Interviewer: The target is a TubC N-terminal docking domain-containing protein from Sporolactobacillus putidus, or possibly one domain of it.

Target sequence: MENMNADEIIRSAEKEGCALSVENGYLKGSKQIPSRLMESLKANKQSIIEYLSRDSKARAAGFMVGVPGELYTLSVSRRADIFIEQINGVWTAYRSTYITGRPVNAYSKTIATGETLDYVLMKAKGYLQYIDRFRQRKRK

Starting nanobody: QVQLVESGGGLVQAGGSLRLSCAASGFISSDALWYWYRQAPGKEREWVAAIDAGTGVTEYADSVKGRFTISRDNAKNTVYLQMNSLKPEDTAVYYCYVRDNGNYWGQGTQVTVSA

The two are predicted to dock like this:
Amino acid sequence: MENMNADEIIRSAEKEGCALSVENGYLKGSKQIPSRLMESLKANKQSIIEYLSRDSKARAAGFMVGVPGELYTLSVSRRADIFIEQINGVWTAYRSTYITGRPVNAYSKTIATGETLDYVLMKAKGYLQYIDRFRQRKRK
Amino acid sequence: QVQLVESGGGLVQAGGSLRLSCAASGFISSDALWYWYRQAPGKEREWVAAIDAGTGVTEYADSVKGRFTISRDNAKNTVYLQMNSLKPEDTAVYYCYVRDNGNYWGQGTQVTVSA
């Protein structure tokens, strides 16, 4: 039984030298897609396109790619990052802060959860705009 | 291209010790920030420890302070996490994370602490 998910199909193709990409909504290989993967690829085409589109969506929202397809990061200060990843299959944006010697050190705050990456990217952008306004007020 | 590889995880009884290593392949600046994070199943990644490569300053989450020690070896481009007095609550995948010109993550090493 070879029920491969999008990530497994992409990695398997890459192991045989075939890098998968999306161009104008079409799935493309850097070379001929291995025949053993064709049935899985056809059955999972939309999932593969969604997976491969994640990095560019995150970059367009100002995030760096931490782990391709899986983890996106943005440093908001020397001591704080925003992370976006799936937790139990749910896209989650959260802030991680590392400040020692305070009750709030190692603070992790959930910003948003959602079924799509697009949704949590939108919520994270709103959060960044919110904290930027507070920083501007407090600089006095 | 920078790749981080963690090692040294495993199964250990409560009260035991482990030493994790994170080796970087590729260039990391001499003032990069190196971190250990951990993630239990179904939970957000939790910061554990940090070291500023430029200043040598270390910082720890309250939950591990006094039990864990982060250190680095610039000559080997490697960071360590010495974990003592381990508790079942320390069970997680431990990740190396580097803030430099990019944000680099290892694939993690499993630490399991049995009661």

Where do they meet?

Designer: Mostly across the target's strands. Its M64, T73 and F83 face the nanobody's CDR3 and nearby framework, its D81 pairs with nanobody R99, and its Y98 lies against nanobody Y35, W47 and A50. A target loop presents the positive charges of R78 and R79. Numbering is sequential along each chain and follows no antibody scheme. Nothing here is measured in a lab: both the structures and the effects are computed predictions.

Interviewer: Each step builds on the current lead, the best design so far. What comes of step 1, Y35L in CDR1 with G102L in CDR3?

Designer: The pair is predicted to be helpful and becomes the current lead. Leucine at 35 gives up the tyrosine's hydrogen bond to target Y98 but still rests against it, a reasonable match of a hydrocarbon side chain to an aromatic ring. Position 102 only grazes target M64, before and after. This step alone cannot assign the credit.

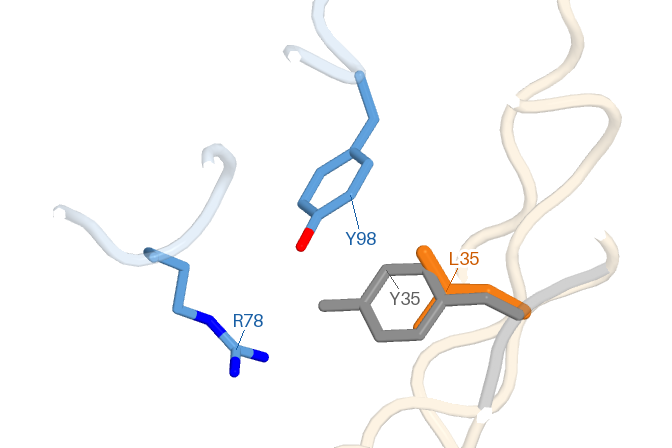
Y35L beside target R78 and Y98, with the old side chain gray, the new one orange and target residues blue. The close-ups each come from a single predicted structure, whose polar contacts are dashed; the text goes by what most predictions agree on, which may be fewer bonds.

Interviewer: Step 2 makes one CDR3 substitution, N103L. How does it fare?

Designer: It is predicted to be helpful, and it is carried forward. The asparagine touches target M64 and hydrogen-bonds to target T73, while leucine packs against both. That threonine finds a new hydrogen-bond partner in nanobody W105, so the design plausibly gains nonpolar contact without leaving the hydroxyl unpaired.

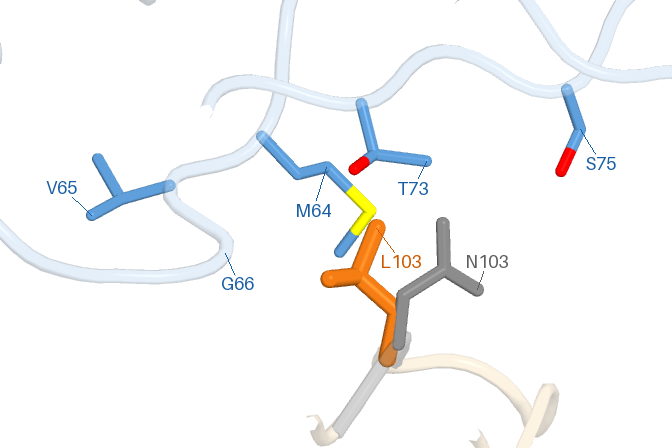
N103L with target M64, V65, G66, T73 and S75.

Interviewer: What about step 3, N101L with L103N?

Designer: That is predicted to be very harmful, and the current lead stays. Nanobody N101 has no stable target contact to lose, whereas L103 covers target M64 and T73. The variant cannot be placed reliably on the target. Undoing step 2 probably contributes, but leucine at 101 may carry its own cost.

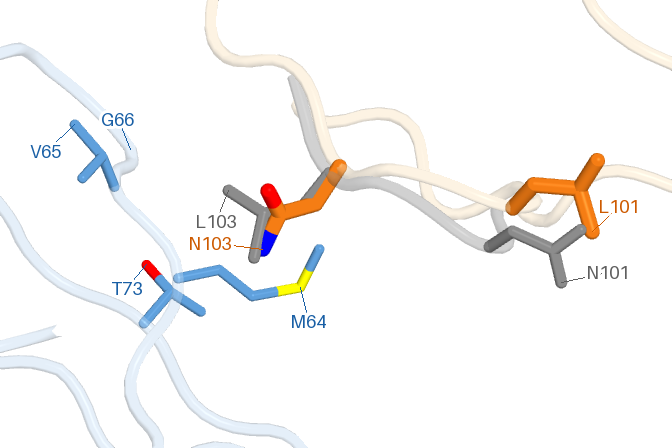
N101L and L103N, overlaid on the earlier pose, near target M64, V65, G66 and T73.

Interviewer: Step 4 exchanges one positive CDR3 residue for another, R99K. What happens?

Designer: The substitution is predicted to be strongly harmful and is dropped. Lysine keeps the salt bridge to target D81 and the hydrogen bonds to target S75 and the S77 backbone. It loses arginine's hydrogen bonds to target Y98 and the R78 backbone. The nanobody also shifts, bringing its S29 and D31 to target R78 while its Y37 leaves target F83 and S96. The cost may lie in that wider movement.

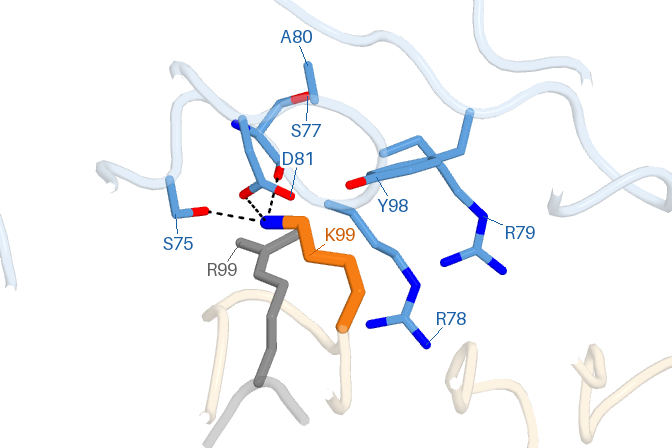
R99K among target S75, S77, R78, D81 and Y98.

Interviewer: And step 5, R99K together with L103R?

Designer: This combination is predicted to be harmless, about level with the current lead, which stays. Lysine holds target D81 and bonds to the backbones of target S77 and R78. Arginine at 103 still lies against target M64 but loses T73, and nanobody L102 comes away from that methionine. Since L103R is the only difference from step 4, the effect of lysine seems to depend on the rest of CDR3.

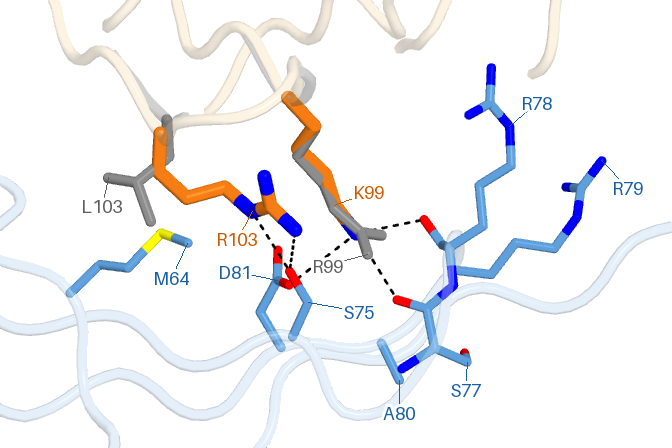
R99K and L103R with target M64, S75, S77, R78 and D81.

Interviewer: Step 6 pairs E59M in CDR2 with Y97R in CDR3. What is the prediction?

Designer: They are predicted to be very harmful together, and neither is kept. In the current lead, E59 forms a salt bridge with target R79 and a hydrogen bond with target T100. Nanobody Y97 lies against target T73, D81 and F83 and hydrogen-bonds to the aspartate. No dependable arrangement emerges for the variant. Methionine lacks the charge and arginine lacks the aromatic ring, so either could be responsible.

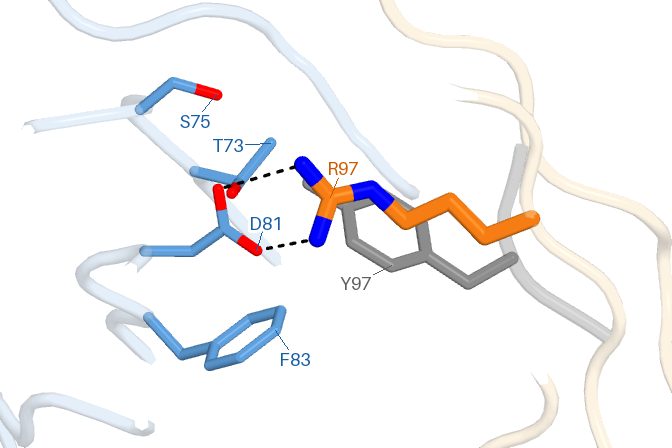
Y97R beside target T73, S75, D81 and F83.

Interviewer: Step 7 is L35Y alone. How does the original tyrosine do?

Designer: Restoring it is predicted to be very harmful, so leucine remains. Leucine sits against target Y98, while the tyrosine variant has no convincing placement. This isolates position 35 and supports leucine in this background. The smaller side chain may fit more easily, though the starting design does accommodate tyrosine.

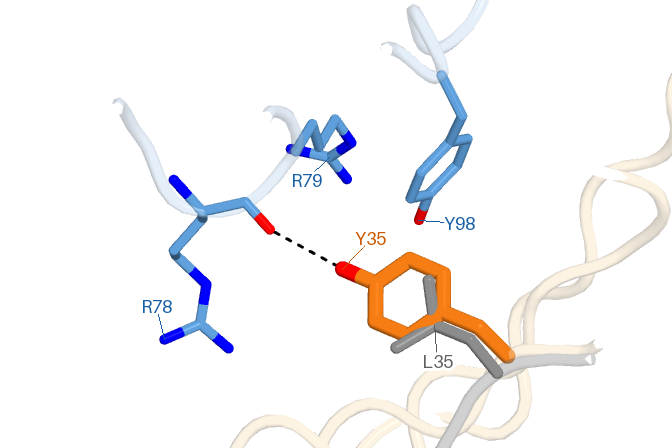
L35Y near target R78, R79 and Y98.

Interviewer: Step 8 combines R99K with L102G. What follows?

Designer: This pair is predicted to be helpful, so the current lead now carries L35, K99, L103 and the original G102. Lysine keeps the salt bridge to target D81 and bonds to target S75 and the backbones of S77 and R78, though it lacks arginine's contact with target Y98. Glycine only brushes target M64, where leucine packed. Nanobody D31 and L33 gain contacts with target R78, and nanobody W47 with target V104.

The only difference from step 4 is glycine at 102, so it matters greatly alongside K99. My inference is that its flexible backbone lets CDR3 seat the lysine without moving the whole nanobody.

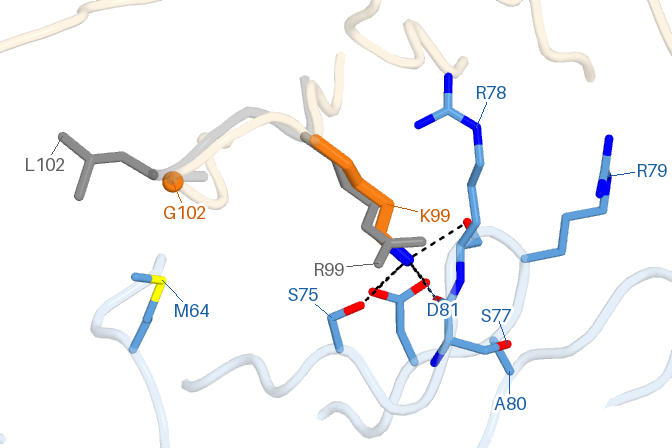
R99K and L102G with target M64, S75, S77, R78 and D81.

Interviewer: How does step 9 go, with Y97D and N101K?

Designer: It is predicted to be severely harmful and is set aside. Nanobody N101 only skims target M64, but Y97 has its contacts with target T73, D81 and F83 at stake. Aspartate removes the ring and would put a negative charge near target D81. Repulsion is plausible, but the variant has no reliable placement, and the new lysine could contribute.

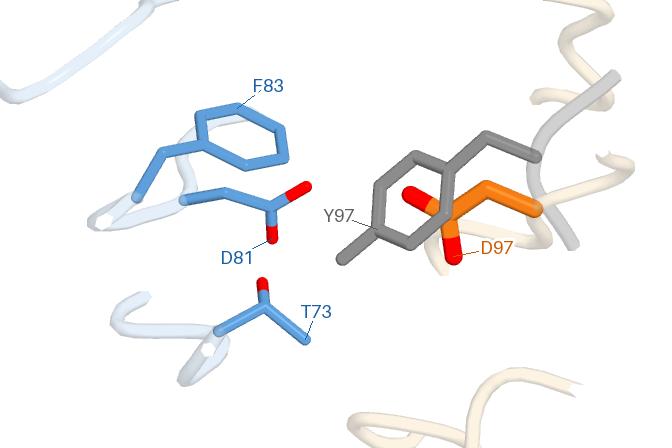
Y97D beside target T73, D81 and F83.

Interviewer: Step 10 tries Y97R with K99H. What is the result?

Designer: These are also predicted to be very harmful, leaving the current lead unchanged. Both original residues engage target D81, and with both replaced the nanobody finds no trustworthy position. Histidine is shorter than lysine and mostly uncharged at neutral pH, so it would probably lose the salt bridge. That cannot be separated from losing the tyrosine.

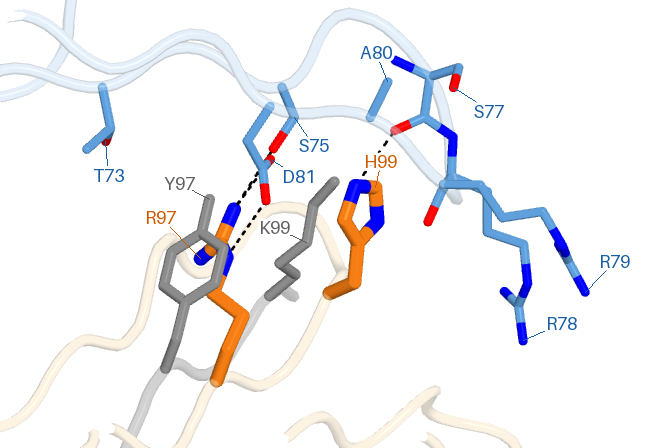
Y97R and K99H among target T73, S75, S77, R78, D81 and F83.

Interviewer: In step 11, L35R comes with D52E in CDR2. What do they do?

Designer: The effect is predicted to be strongly harmful, and both are discarded. Arginine still touches target Y98 and adds a hydrogen bond to the target's P103 backbone. The longer acid at 52 switches its salt bridge from target R78 to R79 and reaches target T100 and G101. Meanwhile the nanobody moves, and its Y37 loses target F83. The new contacts apparently fail to repay the disturbance.

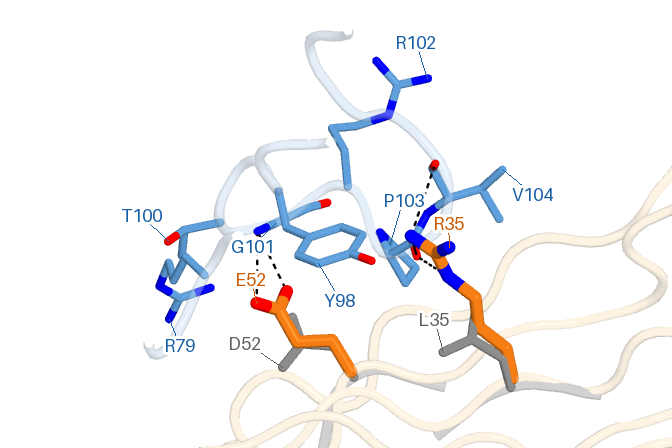
L35R and D52E with target R79, Y98, T100, G101 and P103, the earlier nanobody overlaid on the new pose.

Interviewer: Step 12 adds a methyl group, G102A. What is its effect?

Designer: Alanine is predicted to be very harmful, so glycine stays. A faint contact with target M64 disappears, which hardly explains so large an effect. Elsewhere, nanobody L33, R45 and W47 lose their packing against target R78, Y94 and A106, respectively, although other contacts form. With K99 and L103 present, both alanine and leucine fare much worse than glycine, suggesting that the loop needs its backbone freedom.

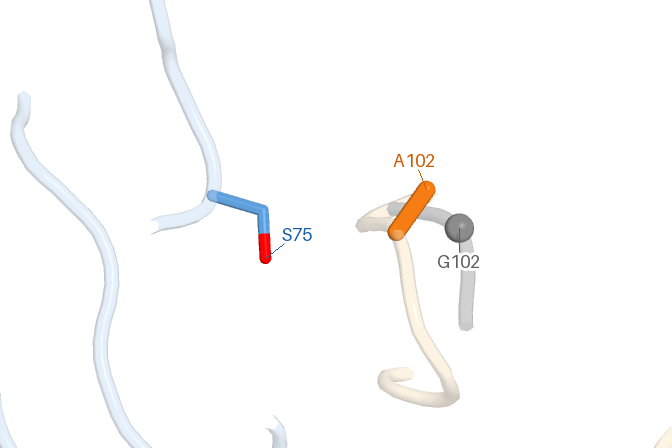
G102A near target S75, the earlier nanobody overlaid on the new pose.

Interviewer: What about step 13, L33G in CDR1 with L103H?

Designer: That variant is predicted to be highly harmful and is not adopted. Glycine gives up leucine's contact with target R78 and only grazes target Y98. Histidine keeps the contacts that L103 now makes with target M64, T73, L74 and S75, and adds a hydrogen bond to the threonine. Yet the nanobody shifts, its L35 leaving target Y98 and its Y37 leaving target F83. Either substitution could drive that.

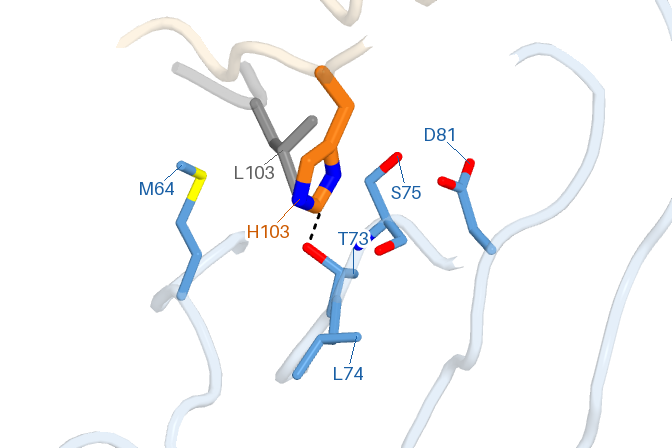
L103H with target M64, T73, L74, S75 and D81.

Interviewer: Step 14 brings E59Q and Y97T. How do they compare?

Designer: They are predicted to be harmful, though less drastically, and the current lead holds. Its E59 rests against target Y98, T100 and V104, whereas glutamine, in a shifted complex, bonds to the backbones of target G101 and R102. Threonine at 97 makes no lasting contact, probably being too short to reach the tyrosine's partners, target T73, D81 and F83.

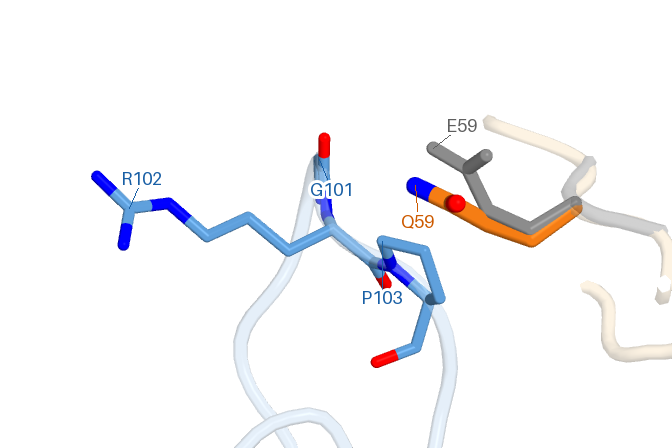
E59Q beside target G101, R102 and P103, the earlier nanobody overlaid on the new pose.

Interviewer: And step 15, L35I with L103F?

Designer: The pair is predicted to be harmful and is left out. Isoleucine keeps target Y98 and adds V104, and phenylalanine covers the same target residues as leucine, so the local contacts do not explain the loss. The nanobody shifts, however, and its Y37 loses both target F83 and the hydrogen bond to target S96. The altered side-chain shapes may change how it sits.

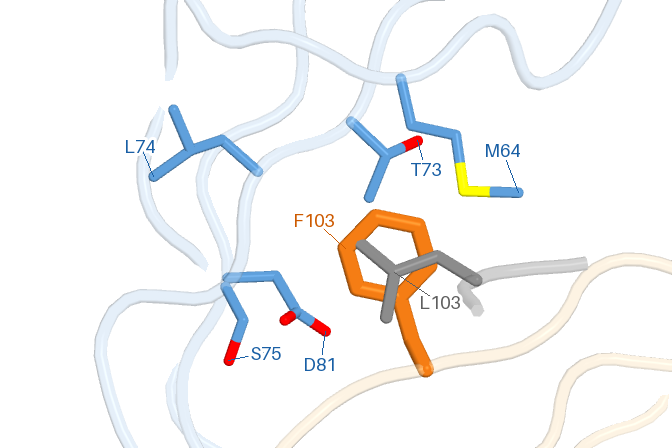
L103F with target M64, T73, L74, S75 and D81.

Interviewer: Which design comes out best overall?

Designer: The one from step 8, which differs from the start by Y35L, R99K and N103L. It is predicted to be far better than the starting nanobody, and its interface is modelled with confidence.

Final nanobody: QVQLVESGGGLVQAGGSLRLSCAASGFISSDALWLWYRQAPGKEREWVAAIDAGTGVTEYADSVKGRFTISRDNAKNTVYLQMNSLKPEDTAVYYCYVKDNGLYWGQGTQVTVSA

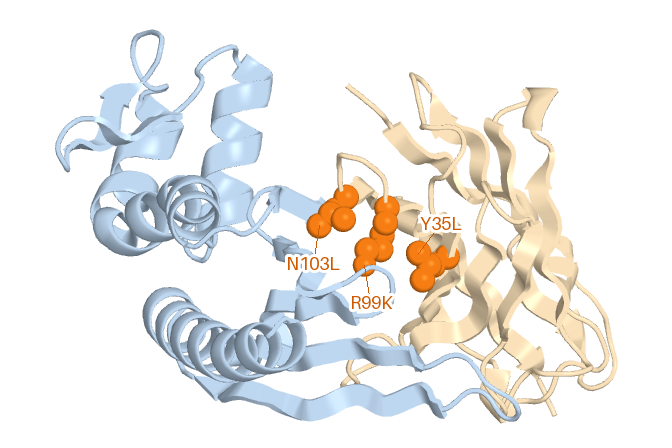
The whole final complex, with the target pale blue, the nanobody pale orange, and Y35L, R99K and N103L as orange spheres.

Interviewer: So what does this target want from a binder?

Designer: The predictions favor leucine at nanobody position 35 against target Y98, and leucine at 103 across target M64 and T73, though arginine serves there in one background. At 99 they favor a positive side chain that pairs with target D81 and bonds to the backbones of target S77 and R78. Lysine does this best with glycine at 102. Tyrosine at 97 looks worth keeping, since every variant lacking it loses ground, although each carries a second substitution.

The framework carries much of the remaining interface: nanobody Y37 meets target F83 and S96, nanobody Q39 and R45 pair with target E85, and nanobody W47 and W105 cover target Y98 and F83, respectively.

The predictions disfavor tyrosine at 35 in the background tried, and alanine or leucine at 102 alongside K99 and L103. They also argue against gaining local contacts by moving the whole nanobody, especially when its Y37 comes away from target F83.